# Redesigning an antibody interface against a DUF551 protein

The starting design was an antibody Fv modelled against a DUF551 domain-containing protein. All structures and binding changes described here came from computation, and none was checked by experiment.

Target sequence: MSGWIKVSGTEDVPIGEWLVIMANGKKGFCEVNKTRNGTIAVINGHFYFDLAPVIAYHALPTYEEEINNG

Starting design: VH: QVQLVQSGAEVKKPGSSVKVSCRASGGTLDDYLVSWVRQAPGQGLEWMGGIIPGVDYIHYAQKFQGRVTITADASTSTAYMELSSLRSEDTAVYYCARMDSEFDPELLEPLEEKSYWGQGTLVTVSS VL: AIRMTQSPSSVSASVGDRVTITCRASQSIDDDLAWYQQKPGKAPKLLIYSASSLKSGVPSRFSGSGSGTDFTLTISSLQPEDFATYYCQQDYSNPLTFGPGTKVDIK

In silico complex, binder last:
């Protein structure tokens, strides 16, 4: 699938903001941060420490993409 | 409109296998969870497993682990469920379902969920 | 796997009655709870997602509430077309699981 990067879990997701697919099939907005104690992800308002259920991530559309399509 | 069309009814002997197909029209299966759900006569709904084809993700319910194989063919937008070592208690209507949970990346809000179901495939296992 | 239960298993009701169906999960599923309606010979139809979000096109007499482990589907004034079996389903984690169903019959 174009643009989706498969992962085995949140630890493989880079720091930043992403669109994700979770194991239950739900898509969401994901904020990933790294701390001394591990990876923290907030997915659709839910807080995960390391073992988040992310199976793929995708770049968010940029502001320029939104404007050019509008 | 997405529409899921399943293969026709089957009559099988105990010990054999059945493979049910589920073809999507008006959309793709690639980045969606496609579930297989069965319903024995007069009974409830039972989730068997699911696949997200474009990211090569498959999960089987433990009850069916080892007997069920779920696959997909992106070129034909078709998912398949094969159940082996059939027994009489496997007599049921088998459904495929595509569950859409989309997210608006600009507004950072989920979109309305959608659920598309095939018409069901009756599989009868008898001697 | 997360076990789902429903109560009652069946109810007989008249047109215009208020019908309440409960669903309980064996562990917290946050608000990841769907309600389906199924009529004989037909595939299930999604009514409510995320515990309380009503699908577009579903009559407003249907409502859902709850979070965590306890959930409720309410039909505020039962109509003839509402006689069906209702299933809750958690979509929080795999394996996805359904409740056993609640049959709503005309009295």
């Amino acid at each position: 699938m174009s643009g989706w990067i498969k992962v085995s879990g949140t630890e493989d997701v880079p720091i930043g903001e992403w669109l994700v697919i979770m194991a239950n099939g739900k898509k969401g907005f994901c904020e990933v941060n790294k701390t001394r104690n591990g990876t923290i992800a907030v997915i659709n308002g839910h807080f995960y420490f390391d073992l988040a259920p992310v199976i793929a991530y995708h770049a968010l559309p940029t502001y320029e993409e939104e404007i050019n399509n509008g | 409109q997405v529409q899921l069309v399943q293969s026709g009814a089957e009559v099988k002997k105990p010990g054999s296998s059945v493979k049910v197909s589920c073809r999507a029209s008006g959309g793709t299966l690639d980045d969606y969870l496609v579930s297989w759900v069965r319903q024995a006569p007069g009974q409830g709904l039972e989730w068997m497993g699911g696949i997200i084809p474009g990211v090569d993700y498959i999960h089987y319910a433990q009850k069916f682990q080892g007997r069920v194989t779920i696959t997909a063919d992106a070129s034909t937008s078709t998912a398949y469920m094969e159940l082996s070592s059939l027994r009489s208690e496997d007599t049921a209507v088998y459904y495929c379902a595509r569950m859409d949970s989309e997210f608006d990346p600009e507004l950072l809000e989920p979109l309305e969920e959608k659920s598309y179901w095939g018409q069901g495939t009756l599989v009868t296992v008898s001697s | 796997a997360i076990r789902m239960t429903q109560s009652p298993s069946s109810v007989s009701a008249s047109v215009g009655d208020r019908v309440t169906i409960t669903c309980r999960a064996s562990q917290s599923i946050d608000d990841d709870l769907a309600w389906y309606q199924q009529k004989p010979g037909k595939a299930p139809k999604l009514l409510i997602y995320s515990a309380s979000s009503l699908k577009s096109g579903v009559p407003s007499r249907f409502s859902g509430s709850g979070s965590g482990t306890d959930f409720t589907l309410t039909i505020s004034s039962l109509q003839p077309e509402d006689f069906a079996t209702y299933y809750c389903q958690q979509d929080y984690s795999n394996p996805l699981t359904f409740g056993p169903g609640t049959k709503v019959d005309i009295k």

Residues are numbered sequentially along each chain, without an antibody numbering scheme. CDR-H3 lay along the target strand carrying Lys26, Lys27, Gly28 and Phe29, and acidic binder residues paired with both lysines. CDR-H2 covered target Ala23, Ile55 and Ala56, while the light chain reached target Asn24, Lys26 and His46. Each variant was compared with the parent sequence, the best design at that point.

## Variant 1

Heavy-chain Phe103 to Ile, in CDR-H3, was predicted to improve binding. Isoleucine kept the ring's contacts with target Leu19, Lys27 and Gly28 but gave up Phe29 and Asn44. Elsewhere, heavy-chain Asp31 gained target Trp4, and Pro105 gained target Glu66. A compact, branched side chain may sit more comfortably against this strand. The mutation was carried forward.

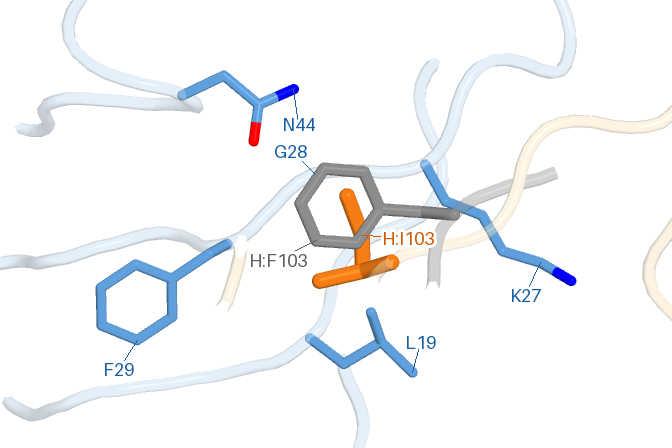
Heavy-chain Phe103 to Ile near target Leu19, Lys27 and Phe29, with the old side chain gray, the new one orange and target residues blue. Dashes in these pictures mark polar contacts in a single prediction; the discussion ignores those that don't recur across predictions.

## Variant 2

With heavy-chain Ile103 to Val, predicted binding was essentially unchanged. Valine reached the same target residues, Leu19, Lys27 and Gly28, suggesting that isoleucine's extra carbon added little. The parent sequence kept Ile103.

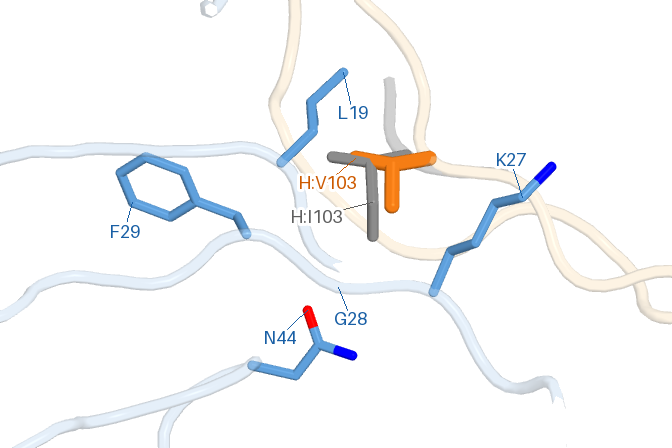
Heavy-chain Ile103 to Val beside target Leu19, Lys27 and Gly28.

## Variant 3

Light-chain Tyr92 to Lys, in CDR-L3, left computed binding about level. Tyrosine's packing and hydrogen bond with target Asp50 disappeared, while the hydrogen bond from its backbone to target Asn24 survived. The ring seemed dispensable, but the mutation was not adopted here.

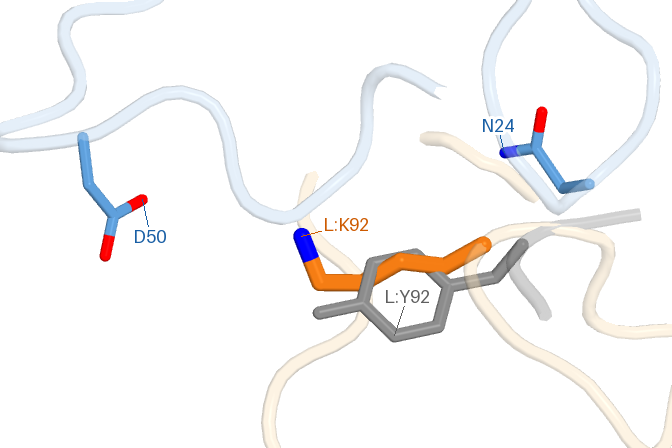
Light-chain Tyr92 to Lys with target Asn24 and Asp50.

## Variant 4

Heavy-chain Pro105 to Arg and Leu108 to Ile, both in CDR-H3, were together expected to hurt binding. Arginine kept target Pro61, lost Glu66, and added Leu19 and a hydrogen bond to His58. Isoleucine met target Phe29 as leucine had. Other contacts slipped, including heavy-chain Pro110 against target Asn44, so the loop may have settled less well.

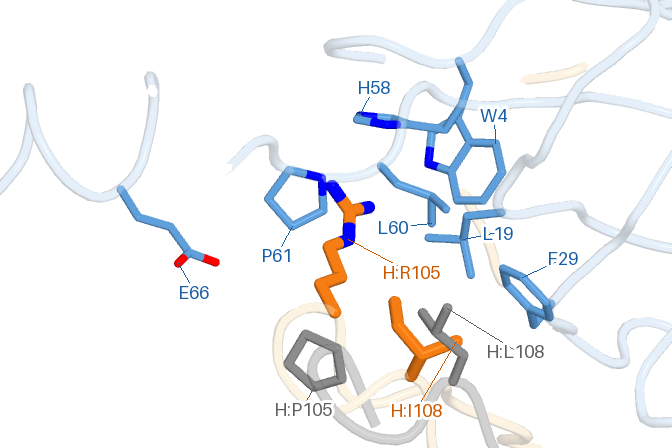
Heavy-chain Pro105 to Arg and Leu108 to Ile near target Phe29, His58 and Pro61.

## Variant 5

Combining heavy-chain Ile103 to Val and Pro105 to Glu with light-chain Asp30 to Ser reduced predicted binding. Glutamate only grazed target Pro61, whereas proline had rested against both Pro61 and Glu66. Light-chain position 30 was marginal before and after. Valine had been neutral alone, which points toward the other mutations or the combination.

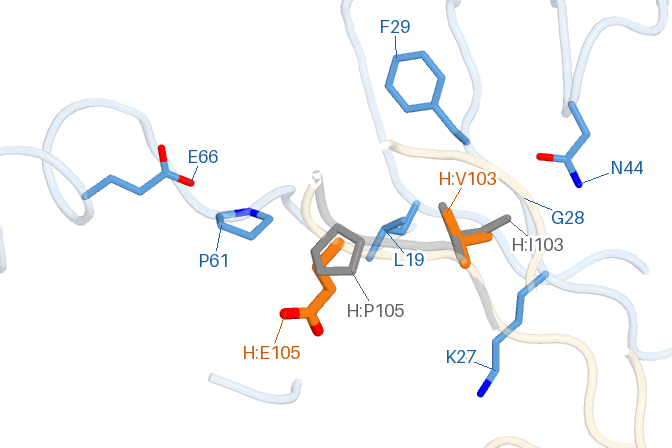
Heavy-chain Ile103 to Val and Pro105 to Glu near target Leu19, Pro61 and Glu66.

## Variant 6

Heavy-chain Tyr57 to Thr, in CDR-H2, sent computed binding sharply down. Tyrosine had spanned target Ala23 and Ile55, but threonine reached only Ile55. Salt bridges from heavy-chain Asp56 to target Lys6 and from heavy-chain Asp31 to target Lys27 also vanished. The broad ring probably helped position this side of the interface.

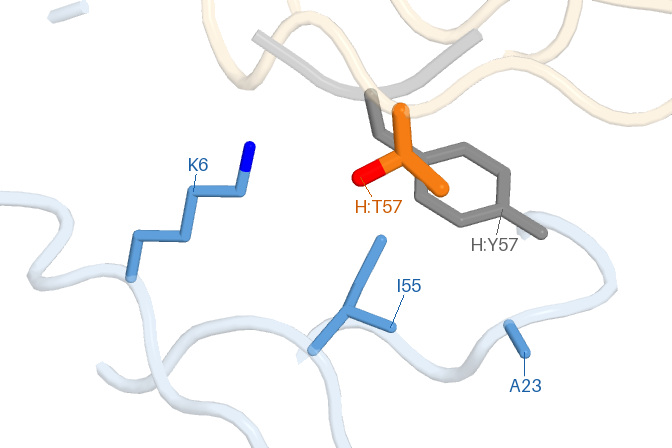
Heavy-chain Tyr57 to Thr with target Lys6, Ala23 and Ile55.

## Variant 7

A variant carrying heavy-chain Tyr57 to Met and Glu102 to Trp, plus light-chain Asp91 to Gln, was expected to be a much weaker binder. Methionine missed target Ala23. Tryptophan lay against target Trp4, Leu19 and Lys27 but sacrificed the salt bridge to Lys27, and glutamine lost the one to target Lys26. The added hydrophobic contact apparently could not offset these losses, whose separate costs are unknown.

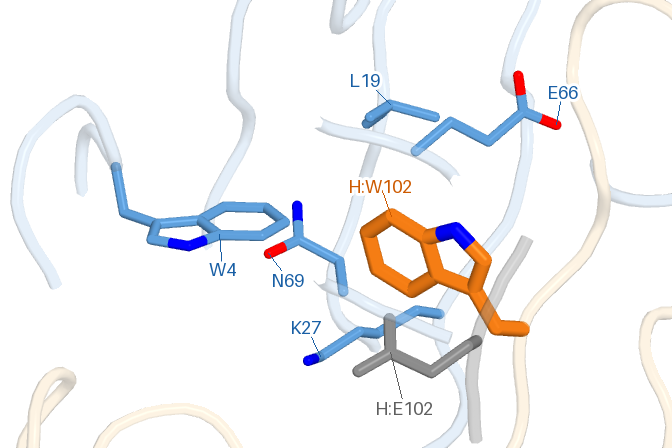
Heavy-chain Glu102 to Trp near target Trp4, Leu19 and Lys27.

## Variant 8

Heavy-chain Tyr57 to His and Ser101 to Glu, with light-chain Asp32 to Glu, were predicted to impair binding severely. Histidine, although aromatic, also missed target Ala23. Both new glutamates formed salt bridges with target Lys26, but serine's hydrogen bond to the backbone of target Lys27 was gone. Losing the tyrosine might account for the drop, so the glutamates are hard to judge.

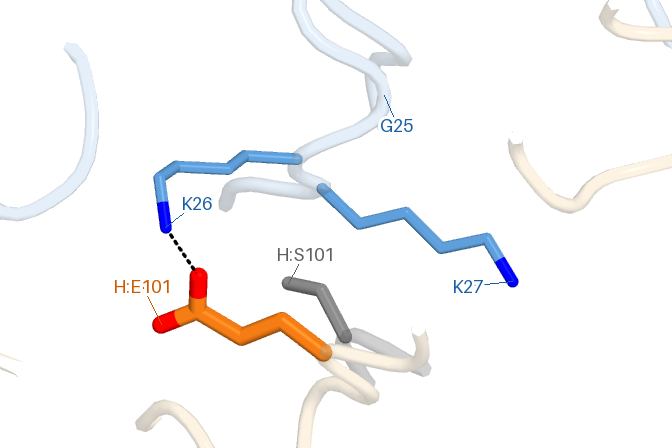
Heavy-chain Ser101 to Glu beside target Gly25, Lys26 and Lys27.

## Variant 9

When heavy-chain Tyr32 to His and Ile103 to Tyr accompanied light-chain Asp32 to Phe, computed binding went down. Heavy-chain position 32 remained peripheral. Tyr103 regained target Phe29, which the original phenylalanine had also touched. Light-chain Phe32 packed against target Lys26 and His46 in place of a salt bridge. Either the bulk at 103 or a nonpolar ring beside the lysine could have contributed.

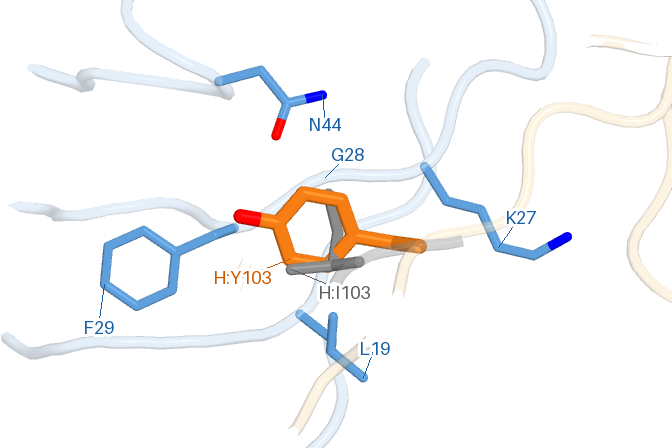
Heavy-chain Ile103 to Tyr near target Leu19, Lys27 and Phe29.

## Variant 10

Heavy-chain Glu113 to His with light-chain Asp32 to Val greatly reduced predicted binding. Both original residues had formed salt bridges with target Lys26. The variant could not be placed reliably on the target, so its contacts are unknown. Removing two of the lysine's partners at once is a plausible cause.

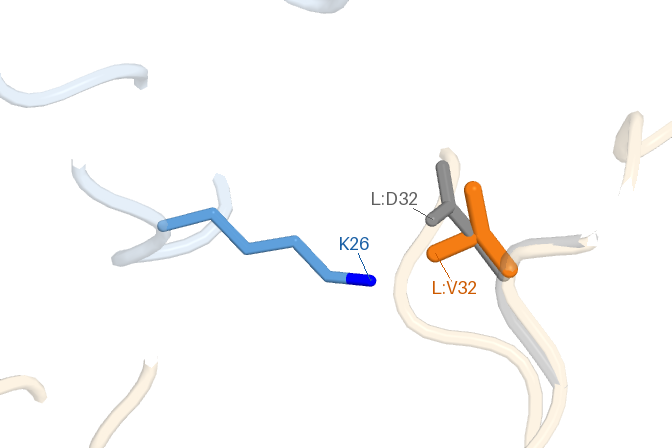
Light-chain Asp32 to Val near target Lys26, with the variant overlaid on the parent sequence's pose.

## Variant 11

Heavy-chain Val55 to Gln, in CDR-H2, made little difference to predicted binding. Glutamine kept target Trp4 and Ala56 and exchanged Lys6 for Ile21 and Ile55. Meanwhile, heavy-chain Asp31 traded its salt bridge with target Lys27 for a hydrogen bond to Trp4. Gains and losses may have cancelled, and valine stayed.

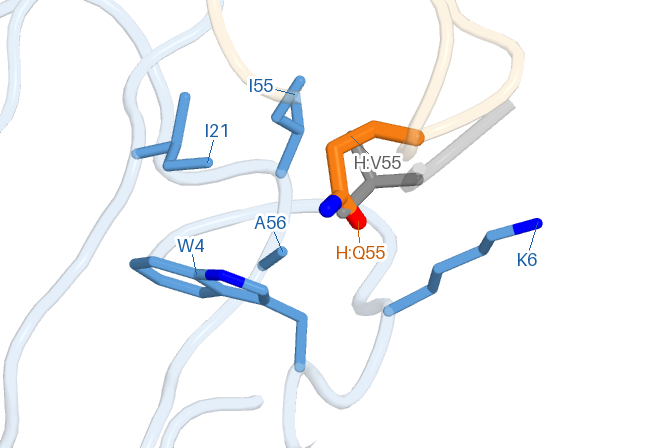
Heavy-chain Val55 to Gln among target Trp4, Lys6, Ile21, Ile55 and Ala56.

## Variant 12

Heavy-chain Tyr57 to Lys was expected to hurt binding badly. Like the other replacements here, lysine touched target Ile55 but not Ala23, and the neighbouring Asp56 again lost its salt bridge to target Lys6. Length alone did not seem to substitute for tyrosine's wide, flat surface.

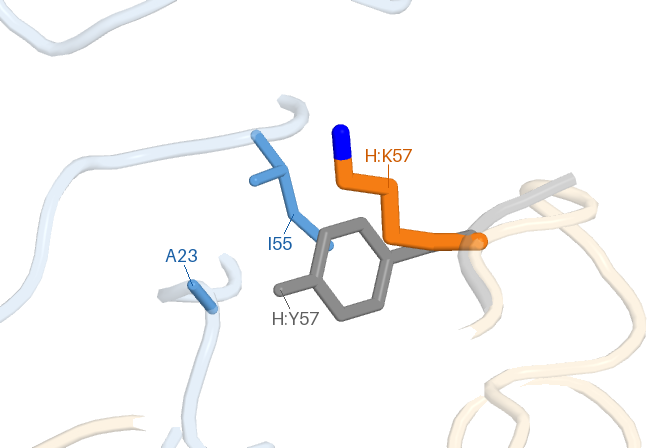
Heavy-chain Tyr57 to Lys with target Ala23 and Ile55.

## Variant 13

Light-chain Asp30 to Ser together with Tyr92 to Lys improved predicted binding. Asp30 had sat at the fringe of target Asp50, whereas serine made no consistent contact. Lys92 preserved the hydrogen bonds to target Asn24 and the Asp50 backbone. Removing a negative charge and adding a positive one may have suited this acidic spot. Lysine alone had been neutral, but serine was never tried alone, so the gain may need both. The pair entered the parent sequence.

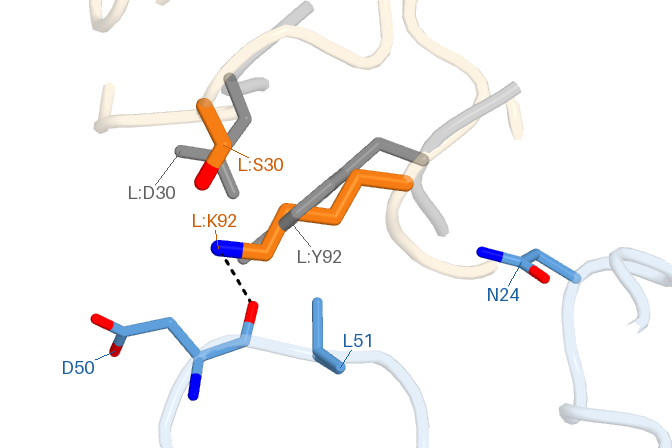
Light-chain Tyr92 to Lys and Asp30 to Ser near target Asn24, Asp50 and Leu51.

## Variant 14

With heavy-chain Ile52 to Phe and Pro105 to Glu, plus light-chain Asp32 to Gln, computed binding went up. Ile52 in CDR-H2 had only skimmed the target, while phenylalanine settled against Met1, Ile21 and Gly25. Glu105 rested on target Pro61. Gln32 replaced the salt bridge to target Lys26 with a hydrogen bond and added contact with Leu51.

Heavy-chain Leu33 and Met99 also gained packing along target Asn24 to Lys26, although heavy-chain Asp31 lost its salt bridge. A ring filling spare space is a plausible explanation, but no mutation was isolated, and Glu105 had also appeared in variant 5. All three were carried forward.

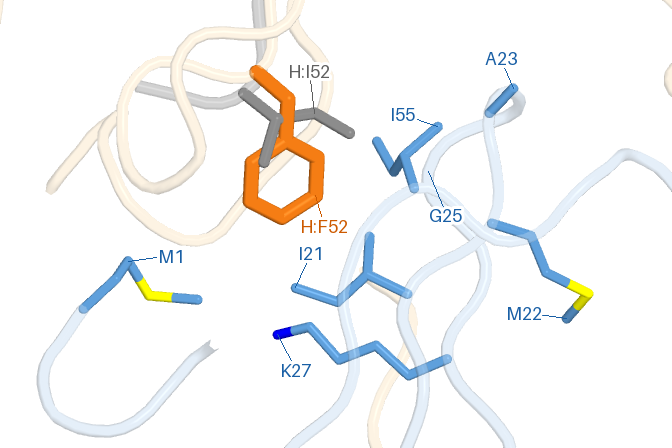
Heavy-chain Ile52 to Phe near target Met1, Ile21 and Gly25.

## Variant 15

Light-chain Leu96 to Phe, in CDR-L3, left predicted binding about the same. The ring kept target Asn24 and added Ala23, but light-chain Asn94 lost its hydrogen bond to the Ala23 backbone. One contact seemingly replaced another, and leucine was retained.

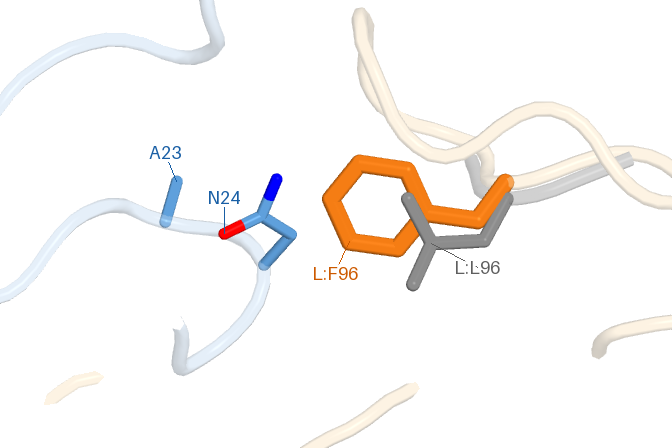
Light-chain Leu96 to Phe beside target Ala23 and Asn24.

## Variant 16

Heavy-chain Ser101 to Asp, with light-chain Asp31 to Tyr and Ser50 to Gly, was expected to give a far weaker binder. Asp101 touched target Lys26 without forming a salt bridge and lost the hydrogen bond to the Lys27 backbone. Tyr31 packed against target His46 and Leu51 but no longer hydrogen-bonded to His46. Glycine removed a faint contact with target Lys26. The lost hydrogen bonds may have mattered, though the mutations cannot be separated.

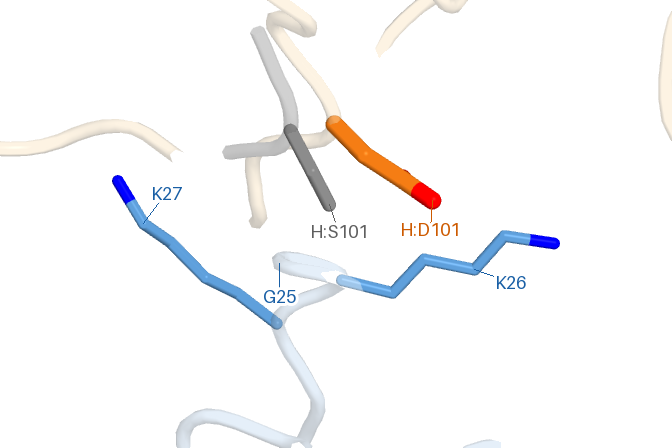
Heavy-chain Ser101 to Asp beside target Gly25, Lys26 and Lys27.

## What this target wants

Variant 14 was the best design overall, with a confidently modelled interface and much stronger predicted binding than the start. It carried heavy-chain Phe52, Ile103 and Glu105 and light-chain Ser30, Gln32 and Lys92.

Final design: VH: QVQLVQSGAEVKKPGSSVKVSCRASGGTLDDYLVSWVRQAPGQGLEWMGGIFPGVDYIHYAQKFQGRVTITADASTSTAYMELSSLRSEDTAVYYCARMDSEIDEELLEPLEEKSYWGQGTLVTVSS VL: AIRMTQSPSSVSASVGDRVTITCRASQSISDQLAWYQQKPGKAPKLLIYSASSLKSGVPSRFSGSGSGTDFTLTISSLQPEDFATYYCQQDKSNPLTFGPGTKVDIK

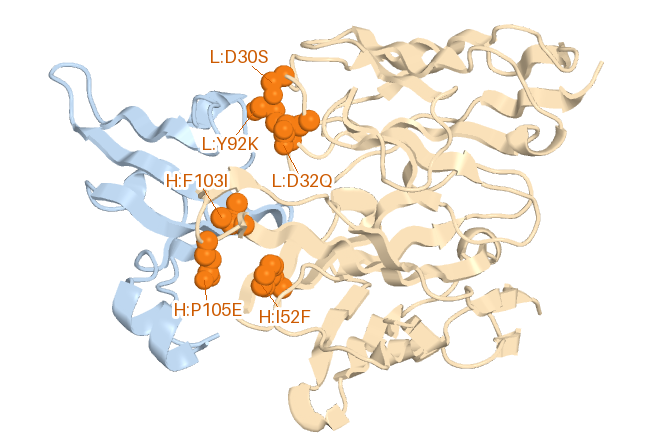
The final complex, with the target pale blue, the binder pale orange and side chains that differ from the start as orange spheres.

The predictions most clearly favor tyrosine at heavy-chain 57, spanning target Ala23 and Ile55, and a compact, branched hydrophobic residue at heavy-chain 103, against target Leu19, Lys27 and Gly28. Phenylalanine at heavy-chain 52, near target Ile21, has support only in combination.

Around the target's lysines, the predictions favor polar partners: heavy-chain Asp56 for Lys6, heavy-chain Glu102 for Lys27, and heavy-chain Glu113 and light-chain Asp91 for Lys26. Light-chain 32 could be a neutral glutamine that still hydrogen-bonded to Lys26. Near target Asp50, the light-chain pair Ser30 and Lys92 was preferred.

The predictions argue against replacing heavy-chain Tyr57. More tentatively, they disfavor stripping several partners from target Lys26, or swapping heavy-chain Ser101 for an acid that forfeits its hydrogen bond to the target backbone. Larger side chains that merely traded one contact for another brought no computed gain.